User: The target is a bacterial glucose-6-phosphate isomerase.

Target sequence: MNLTQPFVTEIDFASGQLSPARHVYQRRLSDMPGYYADADAVERTFANEGDRLIYEVQSVVLPADEGQLPHCTTRILPGRIGAEYHMTKGHFHARREQGEVYFGLSGQGMLLLQTADGKTSVQPIKAGTAAYVPPYWAHRTVNIGAEDFVFFCVWTAEAGHDYATIERDGFRKLIVLRDGQPTIIDNPKFI

Starting minibinder: MVDAKELMEELKEKYGKTLKELQAINKTAEELGLVDPETGEKGNISEEEAEEYVKKLEEELKKLR

A model of the two together, with the target as the first chain:
């Protein structure tokens, strides 16, 4: 009988830093094979800058028991690979019937959502935006701004993560810089 | 027990000279469940898990050569 004890975590909205310090991981260019549409731009970025940091996640890790609510902050750095903005990998929950809540802390972003049968939705996120990821929607978060985009997420521990489906199939939409502004376009992979 | 983050750093130092090599190191760890892409590394892993990772990685690196 192992009761999880109550606790608090302080969140710095500008950086996503958690206090007390929590589990932290980073995603770099080398963590994202095949995720950006412009493969030549990926290679040029690596050649010019090395293994660029794309985003960092600070996670409150909890037991994988039913009813537990792991939560995290994510900080996506500003920038692009070719025309495509920095973004998280994106995934479905392994248990498709599980939802998630996103809450914007600072900066400007978009939440890109997709069902297995190809329905899409894009939700702008800024400080104070609460965005709901319903069951059966894959989700990816994109920094469309000039500063760090920082947001908070809460999900169920039993949800799990299915990255393989998105890694294989991708999203039907991309978010790119076009004519000086963030623009949602069709992914060429599906044309 | 082996610290998965430290092992990956050692492998990147030893093998990760190109983007494709770095990608193989990261991808192999994810496929074997040594890291969770959303919540981070598992931390300590068994010696058997570490040996399996290195073995699989060497196989993947051989394909790049």
């Amino acid at each position: 009988m192992n009761l999880t004890q109550p606790f608090v975590t302080e969140i710095d909205f500008a950086s996503g830093q958690l206090s007390p310090a929590r589990h932290v991981y980073q995603r770099r260019l080398s963590d994202m094979p095949g995720y950006y549409a412009d493969a030549d731009a990926v290679e040029r970025t690596f050649a010019n800058e090395g293994d660029r940091l794309i985003y960092e996640v600070q996670s409150v890790v909890l037991p994988a028991d039913e009813g537990q609510l792991p939560h995290c902050t994510t900080r996506i750095l500003p920038g692009r690979i070719g025309a495509e903005y920095h973004m998280t990998k994106g995934h479905f929950h392994a248990r498709r019937e599980q939802g998630e809540v996103y809450f914007g802390l600072s900066g400007q972003g978009m939440l890109l959502l997709q069902t297995a049968d190809g329905k899409t939705s894009v939700q702008p996120i800024k400080a104070g935006t609460a965005a709901y990821v319903p069951p059966y929607w894959a989700h990816r978060t994109v920094n469309i701004g000039a500063e760090d985009f920082v947001f908070f997420c809460v999900w169920t521990a039993e949800a799990g993560h299915d990255y393989a489906t998105i890694e294989r199939d991708g999203f039907r939409k991309l978010i790119v810089l076009r004519d000086g502004q963030p623009t949602i376009i069709d992914n060429p992979k599906f044309i | 027990m082996v610290d998965a983050k430290e092992l990956m750093e050692e492998l990147k130092e030893k093998y990760g000279k190109t983007l494709k090599e770095l990608q193989a190191i990261n991808k192999t760890a994810e496929e074997l469940g040594l890291v969770d892409p959303e919540t981070g590394e598992k931390g300590n892993i068994s010696e058997e898990e570490a040996e399996e990772y290195v073995k699989k990685l060497e196989e993947e690196l051989k394909k790049l050569r």

All structures and outcomes here are computed predictions, with no binding measured.

Step 1 is P37Q, E38H and E41T. In the binder's loop, the P37 and E38 backbones hydrogen-bond to target R27 and Y25, respectively. Both touch target Y163, with E38 also bonding to it and touching H161; E41 has no stable partner. Briefly, what happens to binding?

Expert: No real effect is predicted, so the starting design remains the template. Q37 adds a hydrogen bond to target K89, H38 bonds to target H161 and Y163, and T41 grazes target H23. The extra bonds apparently bring no net gain.

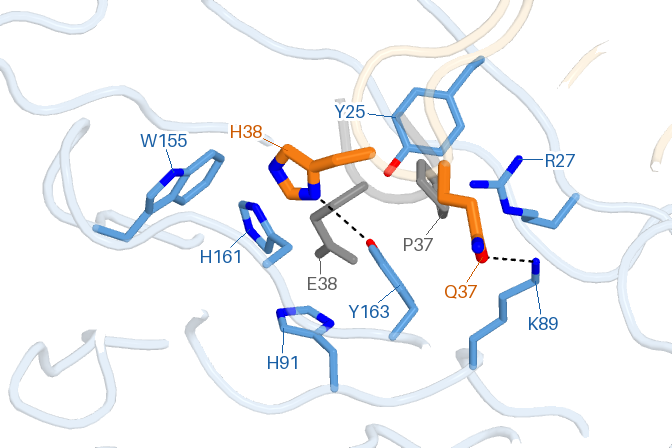
E38H and P37Q, with old side chains gray, new ones orange, and target residues including Y25, K89, H161 and Y163 blue. Here and below, any dashes link polar atoms that lie close in one sampled model; a bond that most other predictions lack is treated as absent in the text.

User: Binder L19 rests against target S30 and F46, while G40 grazes target H23. Explain what L19F with G40I does.

Expert: It impairs predicted binding. No reliable bound arrangement emerges, so new contacts are unknown; added bulk or lost glycine flexibility may be responsible.

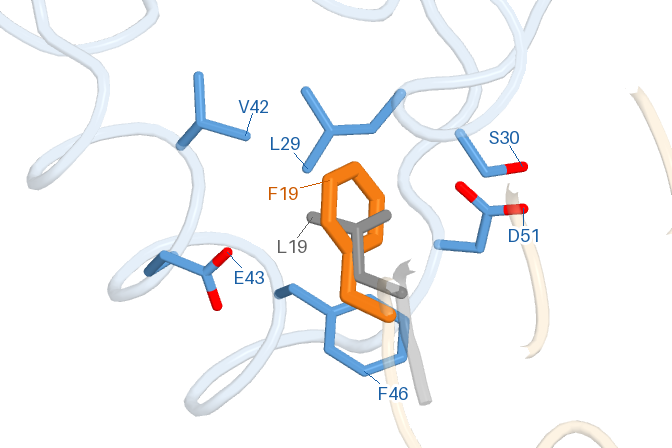
L19F beside target L29, S30 and F46.

User: Next come L19I, Q23N, N26D and E38D. On the binder's second helix, Q23 touches target S30 and P33, and N26 hydrogen-bonds to target S30 and D31. If built, would this beat the template?

Expert: Probably not; it is predicted to fall far short and cannot be placed with confidence. D26 might repel target D31, though no mutation is isolated.

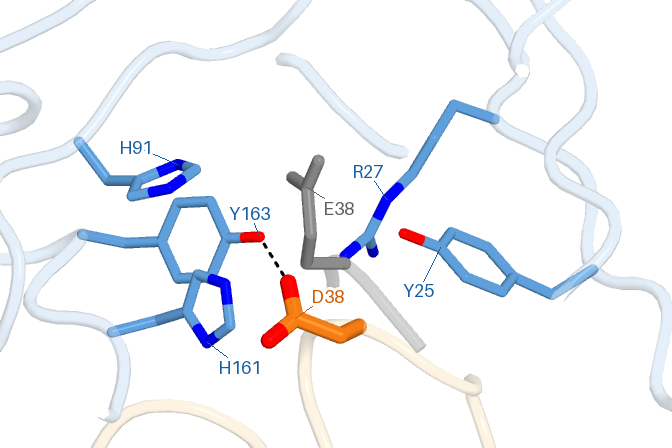
E38D near target Y25, H161 and Y163.

User: Would Q23E with E38D make a stronger or weaker candidate? They alter the contacts with target S30 and P33, and with target Y25, H161 and Y163.

Expert: Stronger, the prediction suggests, and it becomes the template. E23 keeps the glutamine's contacts. D38 hydrogen-bonds to target H161 and, through its backbone, S59, while binder T39 settles against target H23. The shorter acid may seat the loop better, but E23 could also contribute.

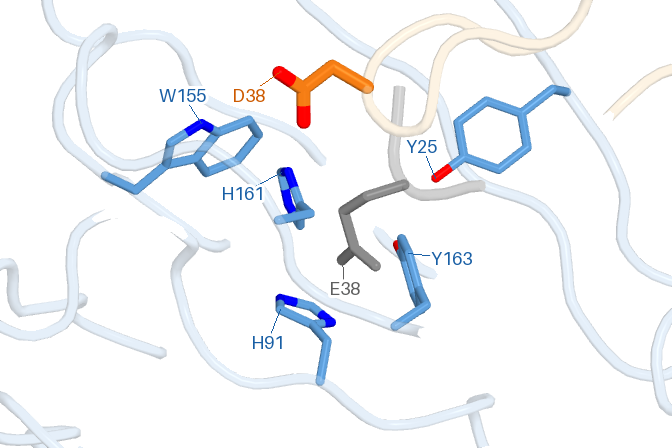
E38D among target Y25, W155, H161 and Y163.

User: Would binding be better or worse after V2I, E13K and G40M? Binder V2 and E13 lack stable contacts, and G40 just brushes target H23 and Y25.

Expert: Better, as modelled, and all three carry forward. M40 lies against target Y25 and R27, and binder E41 meets target H23, although P37 loosens from target Y163. Since I2 and K13 remain unengaged, methionine covering the target's strand is the likeliest explanation.

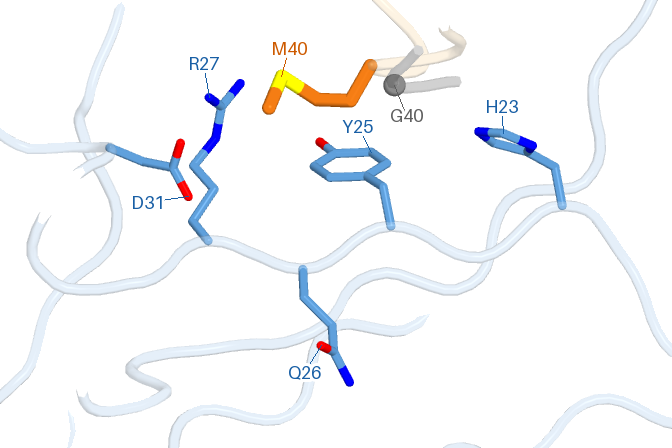
G40M beside target H23, Y25 and R27.

User: Step 6 is K20G, N26M, M40Q and E41Q. Binder K20 grazes target E43, N26 bonds to target S30 and D31, and M40 and E41 cover that strand. The effect on binding?

Expert: A large predicted loss, with no dependable placement. Methionine cannot reproduce the N26 hydrogen bonds, and glycine may destabilize the helix, but the loop mutations could matter too.

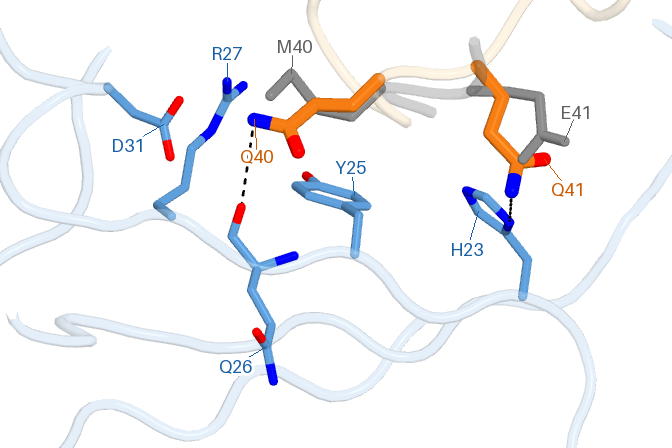
M40Q and E41Q near target H23, Y25 and R27.

User: Binder L22 touches target S30, F46 and D51; D38 bonds to target H161, and E41 touches target H23. Explain what L22H, D38H and E41Y do.

Expert: They weaken modelled binding. H22 keeps the same neighbors and H38 bonds to target H23 and Y163, but Y41 disengages and binder T39 loses its backbone bond to target H23. The rearranged loop may fit less well.

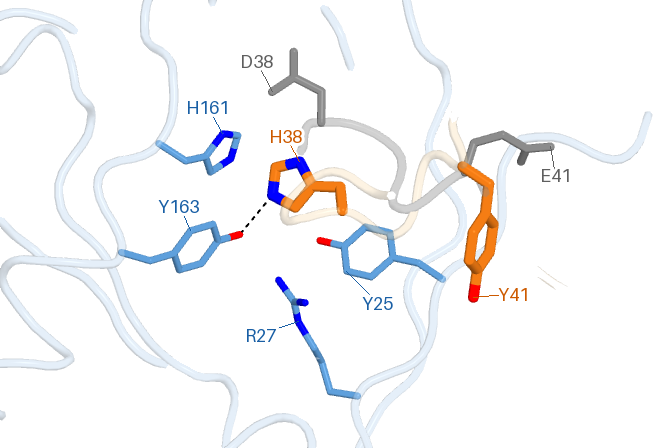
D38H and E41Y near target Y25, H161 and Y163, with the old binder overlaid on the new pose.

User: Binder D36 has no lasting contact, and P37 skims target R27 and Y163. Would a variant with D36N and P37I beat the template?

Expert: Probably not; it is expected to fall short. N36 stays unengaged, while I37 rests on target Y25 and Y163. Binder M40 trades target R27 for V61, and T39 again loses its backbone bond, which may outweigh the added packing.

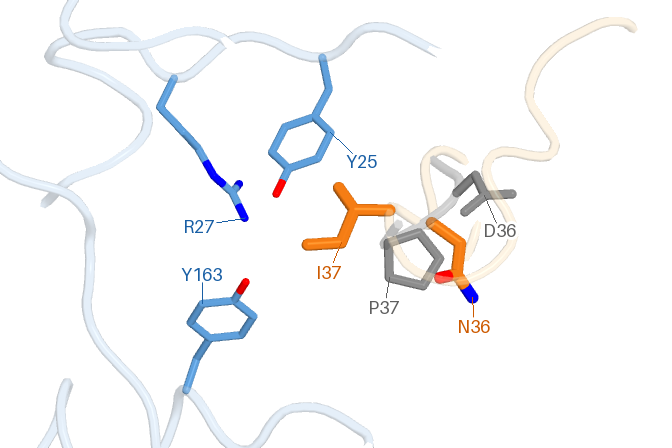
P37I and D36N near target Y25, R27 and Y163, with the old binder overlaid on the new pose.

User: N26L, D38Q and M40H replace the partners of target S30 and D31, H161, and Y25 and R27. A stronger or weaker candidate?

Expert: Much weaker, by prediction, and its position is uncertain. Leucine's side chain cannot hydrogen-bond, a plausible cause that cannot be separated from the loop mutations.

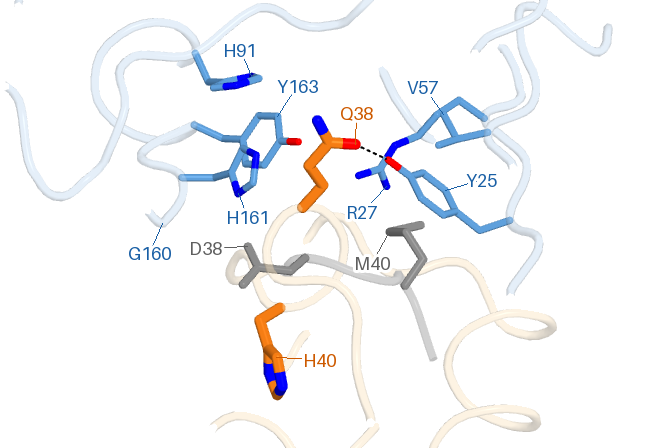
D38Q and M40H among target Y25, R27, H161 and Y163.

User: Binder T18 and K20 brush target F46 and E43, respectively; E30 sits near like-charged target D31, and T39 bonds to target H23. Better or worse after T18N, K20R, E30R and T39K?

Expert: Far worse, as computed. N18 changes little, and R20 and R30 form salt bridges with target E43 and E167. However, R30 approaches positive target K89, and K39 loses target H23. The bridges seemingly cannot compensate.

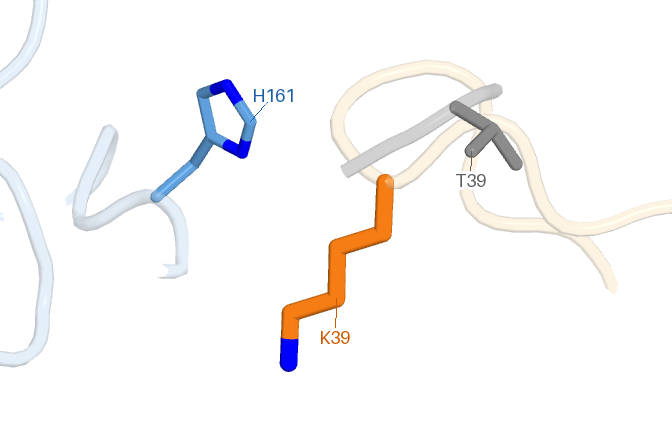
T39K near target H161, with the old binder overlaid on the new pose.

User: Step 11 pairs T18Q, at the light contact with target F46, with D38N, at the bond to target H161. And binding?

Expert: It drops sharply in the prediction, leaving no trustworthy contacts. Asparagine is about aspartate's size, so the negative charge may matter, although T18Q could share the blame.

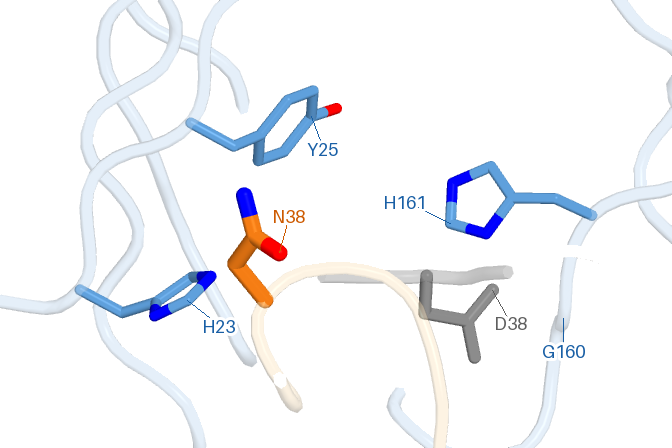
D38N near target H23, Y25, G160 and H161, with the variant overlaid on the earlier pose.

User: Explain the effect of L22M, M40G and E41F. Binder L22 meets target S30, F46 and D51, while M40 and E41 cover target Y25, R27 and H23.

Expert: They reduce expected binding. M22 retains only target F46, G40 scarcely reaches target Y25, and F41 finds no partner. Binder L19 also loses target L29, so thinner packing at both patches probably explains it.

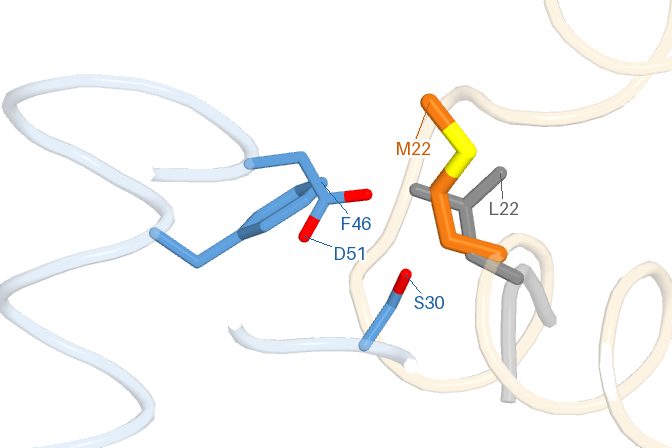
L22M beside target S30, F46 and D51.

User: L19F, E23R and N26I alter the helix face touching target L29, S30, D31, P33 and F46, and M40G changes the contact with target Y25 and R27. Would that beat the template?

Expert: Probably not; it trails far behind in predicted binding. F19 additionally reaches target V42 and E43, but R23 loses target S30, I26 makes no hydrogen bonds, and G40 only skims target R27. Binder D38 also leaves target H161. Extra aromatic contact apparently cannot repay these losses.

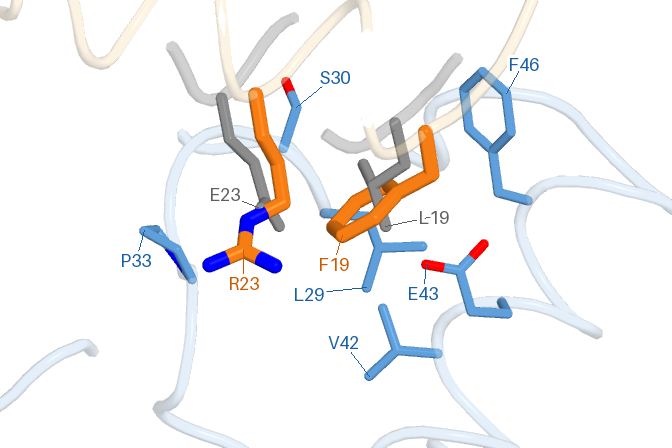
L19F and E23R among target L29, S30, P33 and F46.

User: Would A4L, D36N, P37I and K42M give a stronger or weaker candidate? Of the old residues, only P37 has a contact, lightly, with target R27 and Y163.

Expert: Much stronger, the prediction indicates, making this the template. I37 grazes target H161 and Y163, while L4, N36 and M42 have no stable partners. Elsewhere, binder E30 leaves target D31 for a salt bridge with target R27, D38 adds a bond to the target H161 backbone, and E41 reaches target V61.

D36N and P37I alone fare worse on the same template, so A4L, K42M or both make the difference. Their own contacts don't explain how; they may influence the binder's shape.

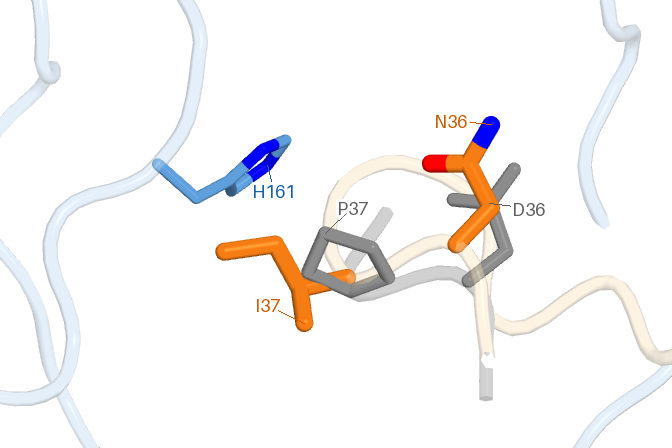
P37I and D36N near target H161.

User: Better or worse after L19W, E23G, N26K and E41N? Binder L19, E23 and N26 surround target S30, with N26 also bonding to target D31; E41 touches target H23 and V61.

Expert: Far worse, as modelled, with no convincing bound arrangement. Tryptophan may crowd the interface, glycine may loosen the helix, and lysine is unlikely to match asparagine's bonding geometry.

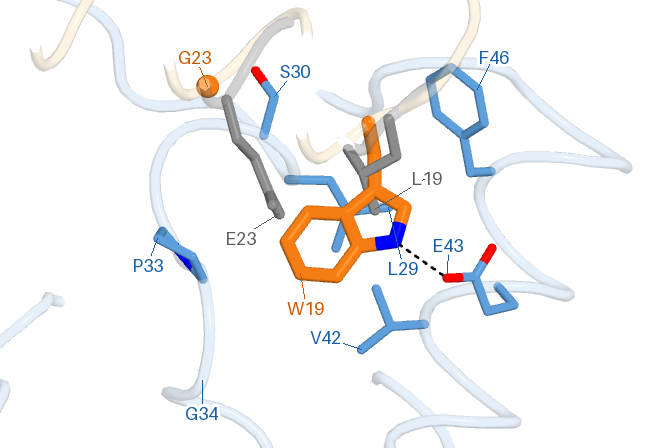
L19W and E23G near target L29, S30, P33 and F46.

User: Which design is best overall, and what does this target want?

Expert: The best is the step 14 template, predicted to bind far better than the start. It carries V2I, A4L, E13K, Q23E, D36N, P37I, E38D, G40M and K42M.

Final sequence: MIDLKELMEELKKKYGKTLKELEAINKTAEELGLVNIDTMEMGNISEEEAEEYVKKLEEELKKLR

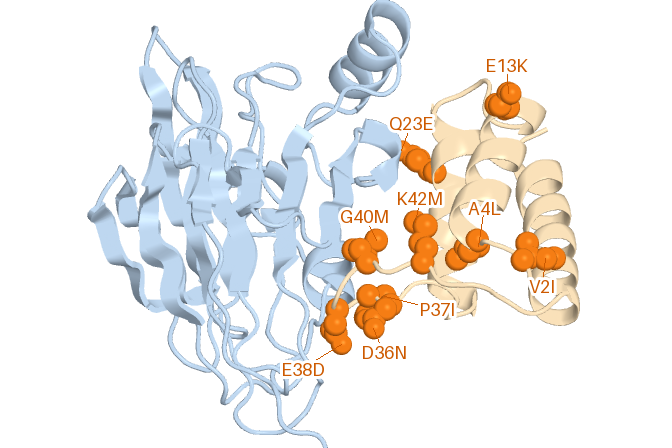
The final complex, with the target pale blue, the binder pale orange and side chains differing from the start as orange spheres.

On the binder's second helix, the predictions favor leucines at 19 and 22 against target S30 and F46, E23 against target P33, and N26 hydrogen-bonding to target S30 and D31. Binder K27 and E30 supply complementary charges for target E167 and R27.

In the loop, they favor a short acid at 38 for target H161, T39 with its backbone bonded to target H23, a flexible hydrophobic methionine at 40 over target Y25 and R27, and E41 against target H23 and V61.

They argue against replacing N26, which always accompanies a large predicted loss, against aromatics at 19 or 41, and against gaining contacts at the expense of the loop's hydrogen bonds. Because the mutations come in groups, each single-position preference remains an inference.